The binder covered a largely helical surface of a YqcC-like domain-containing protein from unclassified Porticoccaceae, where charged and hydrophobic side chains lay close together, bordered by loops. It was a 120-residue nanobody, numbered here sequentially rather than by an antibody scheme. All structures and changes in binding were computed, and none was checked by measurement.

Target sequence: MSRTYQQLSAMAKALEKELQNEGLWLTKPPSKVALSSAEPFAVDTLSFIQWLQFLFLPRIKQMCDEAAQLPEVSSIAPMAEEYFKSHQVDGDTIVARLTLIDQLITNA

Starting nanobody, the first baseline: QVQLQESGGGLVQAGGSLRLSCAASGSISSSNDMGWYRQAPGKEREQVAGIYFNGITNYADSVKGRFTISRDNDTVYLQMNSLKPEDTAVYYCAASTRLGYPGPGAFDYWGQGTQVTVSS

Predicted complex (target, then binder):
Amino acid sequence: MSRTYQQLSAMAKALEKELQNEGLWLTKPPSKVALSSAEPFAVDTLSFIQWLQFLFLPRIKQMCDEAAQLPEVSSIAPMAEEYFKSHQVDGDTIVARLTLIDQLITNA
Amino acid sequence: QVQLQESGGGLVQAGGSLRLSCAASGSISSSNDMGWYRQAPGKEREQVAGIYFNGITNYADSVKGRFTISRDNDTVYLQMNSLKPEDTAVYYCAASTRLGYPGPGAFDYWGQGTQVTVSS
């Protein structure tokens, strides 16, 4: 596994731990239909937090496990910032984690 | 760069079957969501089927039970059984390669399309 995938895997694990520490980690998965939305970020069926937990993090893990080609661009941190602002929740640590992931993927 | 190439289209009688294939070049893997869309003359493009990185599949109501999407690494297939004249359309393969990209459209790469014509 290259250094990039090792770093990305570690960043994904750190994000998961931070979501758990903040009480944002859900125990019940969304329905199969909700997880198969054709809309960007499953915006029609999932909250941003559900999308992070049930689609984004599992996809990152699979990409690292398969050494899959990373996307050329990642811009998730701004979405997280907007979500936490609109829900009046202090998500600074989550935004910081996502900023690092965005930077790693985009600069890779 | 990612390129998608459809094949398997053609003319078939109602009740017949066709199997579409989509070969992805470049960096497409099972970590990428892929799907099939179709556009009939005078109609909007619609999703026919999707296959996601986690193995979940999705189908339009109009094709459930007749069409099956499957994947073998960088190739995605659409098995189309019990074809009807209403299935006549150009069928497009699509792939999603971006994370966190703001804006509409989950799929950012598209093939050129393959014509499926179902005669009565």
């Amino acid at each position: 596994m290259s250094r990039t995938y090792q770093q990305l895997s570690a960043m994904a694990k750190a994000l998961e731990k931070e979501l758990q520490n903040e009480g944002l980690w859900l125990t019940k998965p969304p329905s199969k239909v909700a997880l198969s939305s054709a809309e960007p970020f499953a915006v029609d069926t999932l909250s941003f937090i559900q999308w992070l937990q049930f689609l984004f993090l599992p996809r990152i893990k699979q990409m690292c496990d398969e050494a899959a080609q990373l996307p050329e661009v990642s811009s998730i941190a701004p979405m997280a910032e907007e979500y936490f602002k609109s829900h009046q929740v202090d998500g600074d640590t989550i935004v910081a984690r996502l900023t690092l992931i965005d930077q790693l993927i985009t600069n890779a | 760069q990612v390129q998608l190439q459809e094949s398997g289209g053609g003319l078939v009688q109602a009740g017949g079957s066709l199997r579409l294939s989509c070969a992805a070049s470049g960096s497409i893997s099972s970590s990428n969501d892929m799907g099939w869309y179709r556009q009939a003359p005078g109609k909007e493009r619609e999703q026919v089927a999707g296959i996601y990185f986690n193995g979940i599949t999705n189908y339009a109501d109009s094709v459930k039970g007749r069409f099956t999407i499957s994947r073998d690494n960088d190739t995605v297939y659409l098995q189309m059984n019990s074809l009807k004249p209403e299935d006549t359309a150009v069928y497009y393969c699509a792939a999603s390669t971006r994370l966190g990209y703001p804006g509409p459209g989950a799929f950012d790469y598209w093939g050129q399309g393959t014509q499926v014509t179902v005669s009565s």

The first design swapped D to S at position 33 in the binder's CDR1, where the aspartate formed a salt bridge with target R59. In the presence of this swap, predicted binding appeared greatly diminished. The variant could not be placed reliably on the target, suggesting that the charge pair was an anchor that a neutral serine could not replace.

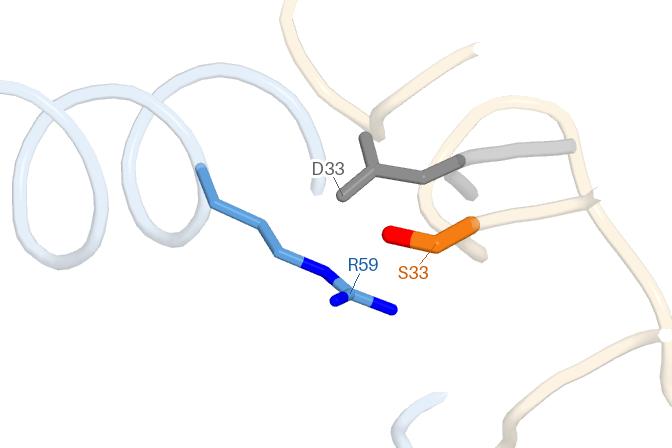
D to S at position 33 beside target R59, with the old side chain gray, the new one orange and the target in blue. The close-ups each come from a single predicted structure, whose polar contacts are dashed; the text counts only contacts that most of the models share.

In CDR2, Y to H at position 52 replaced a tyrosine that rested against target S36 and hydrogen-bonded to its backbone. Modelled engagement of the target persisted essentially unchanged, and the baseline stayed. Histidine kept both interactions and also bonded to the backbone of target S37, so one polar ring apparently stood in for another.

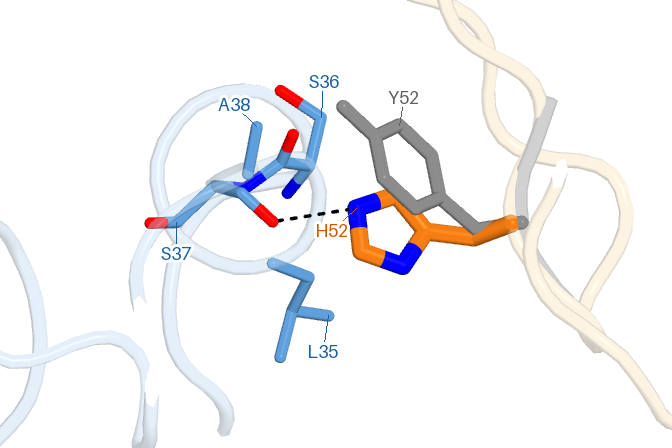
Y to H at position 52, with target L35, S36, S37 and A38.

The next design swapped S to D at position 30, a CDR1 serine hydrogen-bonded to target E66. If this swap went ahead, the prediction ran, the baseline would be by far the better binder. No dependable binding arrangement emerged. Aspartate probably brought unwelcome bulk and negative charge next to the glutamate.

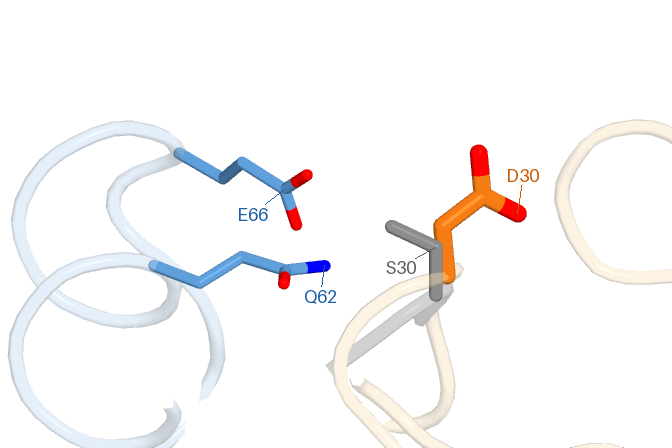
S to D at position 30, laid onto the baseline's pose near target Q62 and E66.

Another design combined S to T at position 31 with F to I at position 53. Binder S31 lay against target M63 and hydrogen-bonded to E66 and, through its backbone, R59. Binder F53 covered target L55, P58 and R59, with a backbone hydrogen bond to Q62. With both swaps present, predicted binding fell sharply, and the complex became uncertain. Side chains that branch near the backbone may have fitted poorly, but neither swap could be blamed alone.

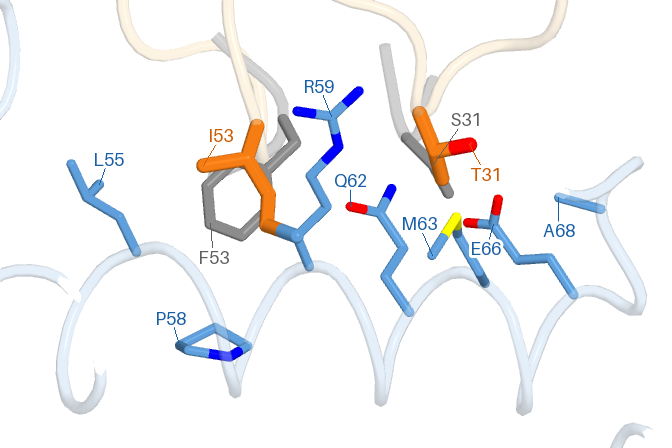
S to T at position 31 and F to I at position 53, with target L55, P58, R59, Q62, M63 and E66.

F to M at position 53 changed only that CDR2 ring over target L55, P58 and R59. Computed engagement by this variant waned, and its placement was unclear. Methionine is hydrophobic too, but its flexible chain probably matched the patch less well than a broad, rigid ring.

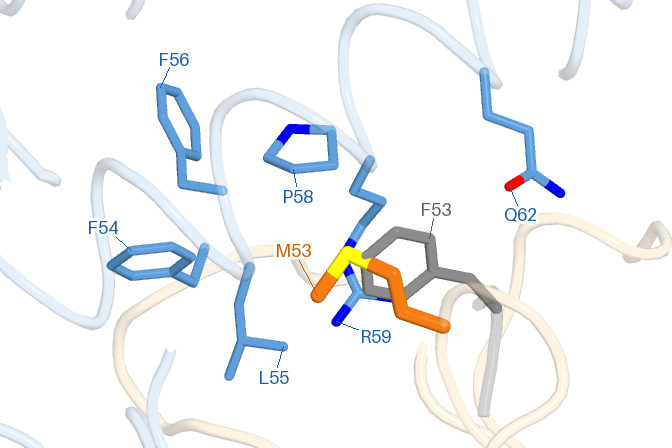
F to M at position 53, overlaid on the baseline's pose by target L55, P58, R59 and Q62.

S to D at position 30 was then paired with G to L at position 103 in CDR3. The serine bonded to target E66, while the glycine only grazed target P40. Were the pair adopted, the baseline was expected to remain much the better binder. The modelling settled on no trustworthy complex. The aspartate alone had done likewise, so little could be inferred about the leucine.

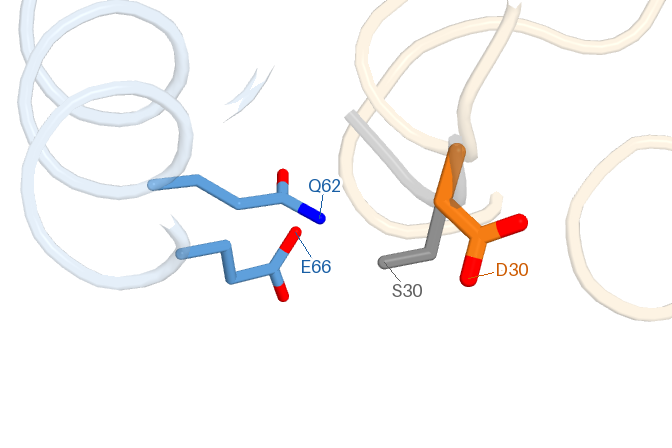
S to D at position 30 in the paired design, with target Q62 and E66.

N to Y at position 54 replaced a CDR2 asparagine that just brushed target L55. With tyrosine there, binding appeared diminished in the prediction, and no clear docking was found. The large ring may have been hard to accommodate, though the asparagine's faint contact explained little.

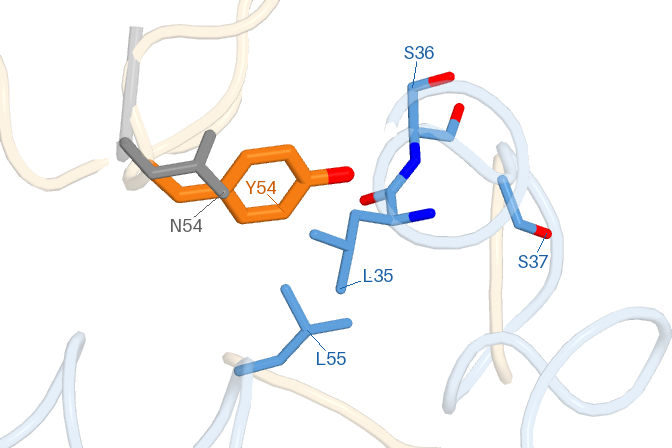
N to Y at position 54, laid onto the baseline's pose near target L35, S36, S37 and L55.

A CDR1 design made two swaps, S to G at position 30 and S to N at position 31. Both serines bonded to target E66, and S31 also met target R59 and M63. Predicted engagement held about level, and neither swap was kept. Glycine skimmed target Q62, while asparagine retained the backbone bond to R59 and leaned on M63 and A68. A new backbone bond between binder G100 and target F41 may have helped offset the lost bonds to E66.

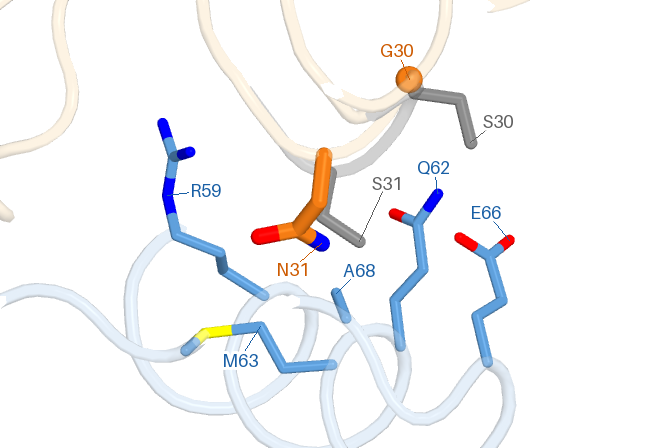
S to G at position 30 and S to N at position 31, with target R59, Q62, M63, E66 and A68.

In CDR3, L to S at position 99 replaced a leucine that sat against target P71 and shared a backbone hydrogen bond with target S75. If the swap went ahead, the baseline was predicted to bind far better than the variant. No reliable fit was found, plausibly because a small polar side chain left a hydrophobic patch unfilled.

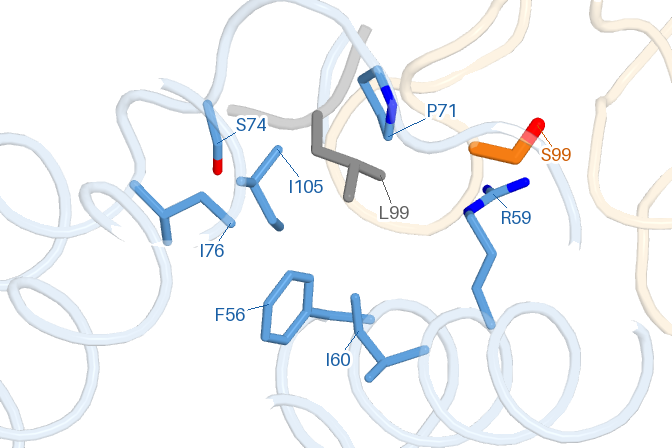
L to S at position 99, overlaid on the baseline's pose among target F56, R59, I60 and P71.

Y to L at position 52 returned to the tyrosine that lay on target S36 and bonded to its backbone. In the presence of leucine, predicted binding appeared enhanced, and this design became the baseline. Leucine made only glancing contact with target L35, S36 and L55. The hydrogen bond seemed dispensable, and a smaller nonpolar group may have suited the nearby leucines, but such light contacts did not fully explain the gain.

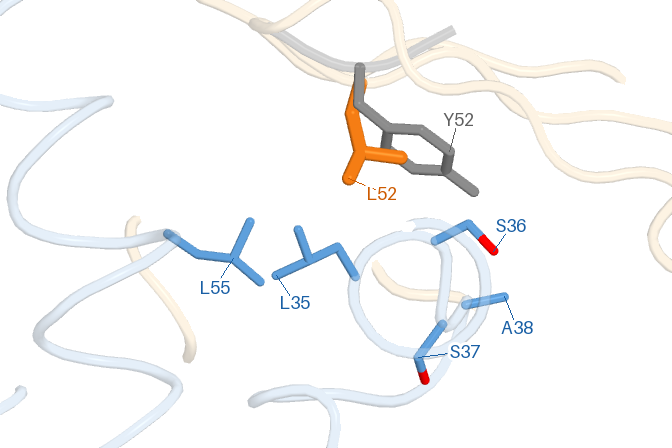
Y to L at position 52, with target L35, S36, S37, A38 and L55.

The following design joined S to R at position 27 with G to I at position 105. The CDR1 serine rested on target Q69, and the CDR3 glycine scarcely reached target A38. Modelled engagement waned steeply. Arginine kept the Q69 contact and added a hydrogen bond to it, binder Y109 bonded to target E72, and the isoleucine found no lasting partner. These contacts did not account for the loss, and neither swap was tried alone.

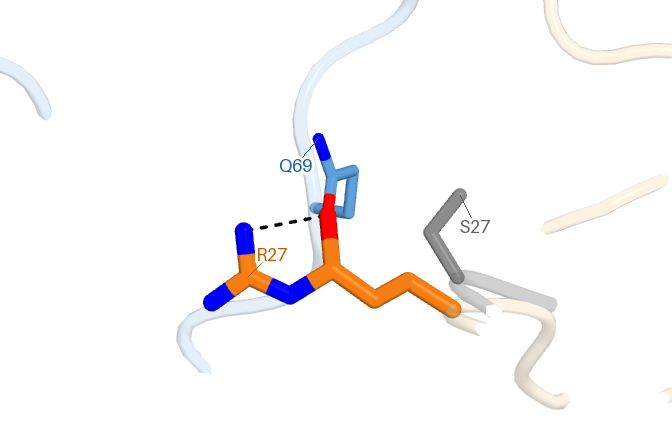
S to R at position 27, beside target Q69.

S to R at position 29 replaced a CDR1 serine at the fringe of target E66 and A68. With this swap adopted, the baseline was predicted to be outperformed, so R29 was carried forward with L52. Arginine lay along both target residues and hydrogen-bonded to the E66 backbone, its length probably closing a gap. Binder V2 gained contact with target Q69, and binder S27 and S30 gained hydrogen bonds to Q69 and Q62 respectively, while binder N58 lost its bond to target S36.

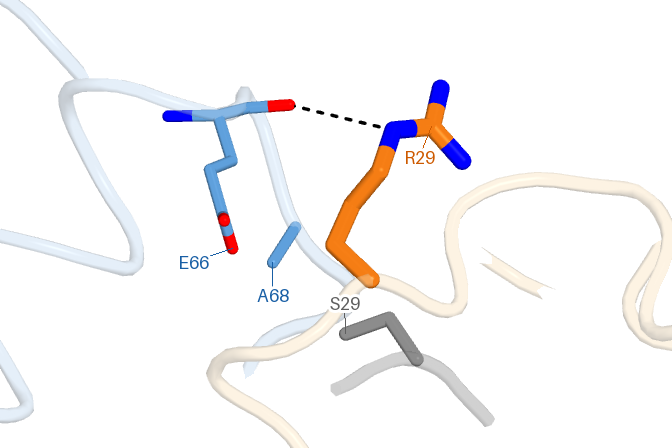
S to R at position 29, with target E66 and A68.

Further along CDR1, N to T at position 32 replaced an asparagine bonded to the backbone of target Q69. With threonine present, computed binding appeared diminished. The new residue only brushed target R59, presumably being too short to keep the old bond. New backbone bonds from binder S96 and R98 to R59, and contact between binder T97 and target P71, apparently did not compensate.

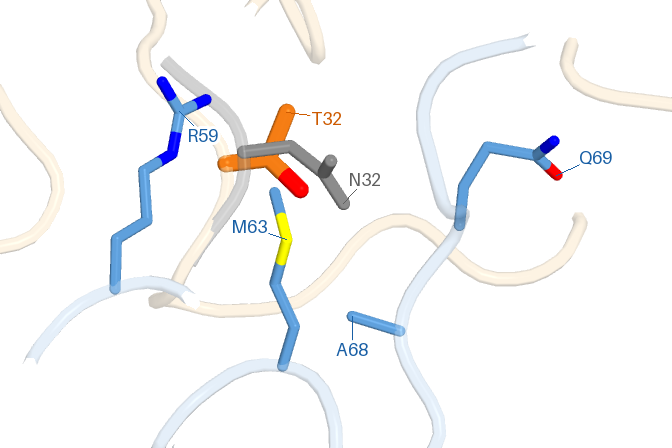
N to T at position 32, with target R59, M63, A68 and Q69.

A CDR3 design combined L to I at position 99 with G to L at position 103. In this baseline, L99 nestled against target F56, I60 and P71, and G103 grazed target A38. Predicted engagement intensified, and both swaps entered the baseline. I99 contacted target W51, F56, R59, M63 and P71, and L103 settled onto A38, although binder V2 left target Q69. Fuller hydrophobic packing was the likely reason, but the credit could not be divided between the swaps.

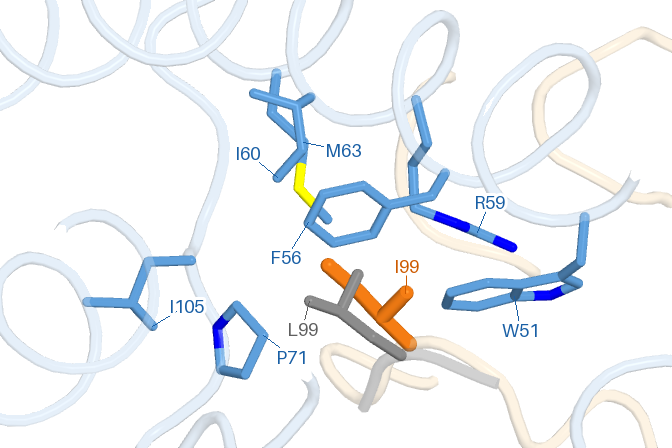
L to I at position 99, among target W51, F56, R59, I60, M63 and P71.

S to L at position 30 replaced a serine that by now hydrogen-bonded to both target Q62 and E66. If this swap went ahead, the baseline was expected to be far the stronger binder. The variant had no convincing placement. Since glycine had been tolerated here alongside N31, leucine's bulk in a polar site probably mattered beyond the missing hydroxyl.

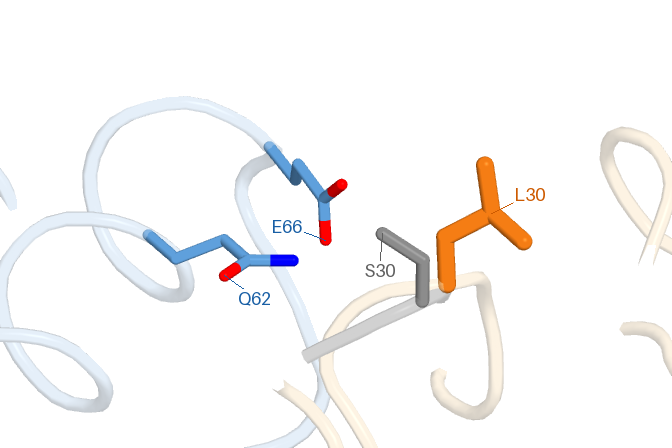
S to L at position 30, laid onto the baseline's pose near target Q62 and E66.

I to V at position 28 shortened a CDR1 residue in faint contact with target Q69. In the presence of valine, predicted binding appeared diminished. Valine touched Q69 just as lightly, so the contacts gave no explanation, though isoleucine may have supported the loop's shape better.

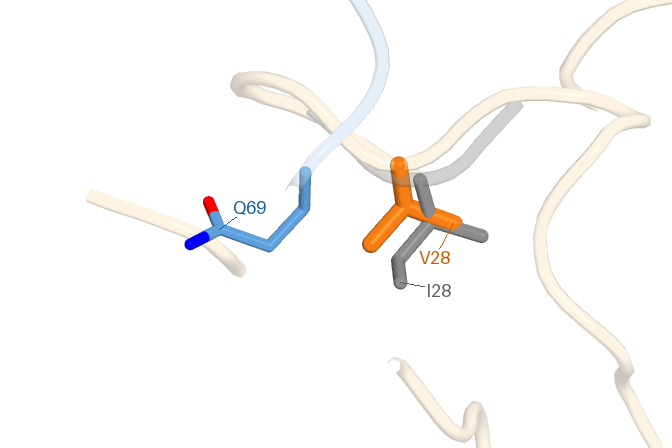
I to V at position 28, beside target Q69.

The best design overall carried S to R at position 29, Y to L at position 52, L to I at position 99 and G to L at position 103. It was predicted to bind far better than the start, with a confidently modelled interface.

Final sequence: QVQLQESGGGLVQAGGSLRLSCAASGSIRSSNDMGWYRQAPGKEREQVAGILFNGITNYADSVKGRFTISRDNDTVYLQMNSLKPEDTAVYYCAASTRIGYPLPGAFDYWGQGTQVTVSS

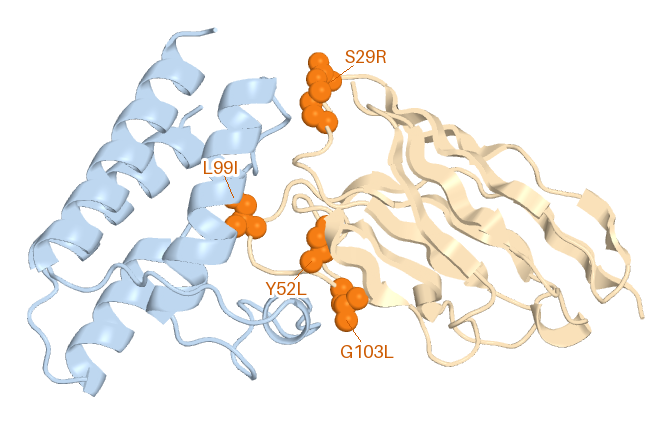
The whole final complex, with the target pale blue, the binder pale orange and the side chains changed from the start as orange spheres.

Against this target, the predictions favored a polar CDR1 running along target R59, Q62, E66 and Q69. That meant an acid at binder position 33 to pair with R59, asparagine at 32 to reach the Q69 backbone, a small residue at 30 and a long arginine at 29, with isoleucine retained at 28. In the other loops they favored hydrophobic side chains: an aromatic ring at 53 over target L55 and P58, leucine at 52, and, as a pair, isoleucine at 99 in the patch around target F56 and P71 with leucine at 103 on target A38. They disfavored removing the charge at 33, acidic or bulky residues at 30, shorter ones at 28 or 32, losing the ring at 53, tyrosine at 54 and a small polar residue at 99.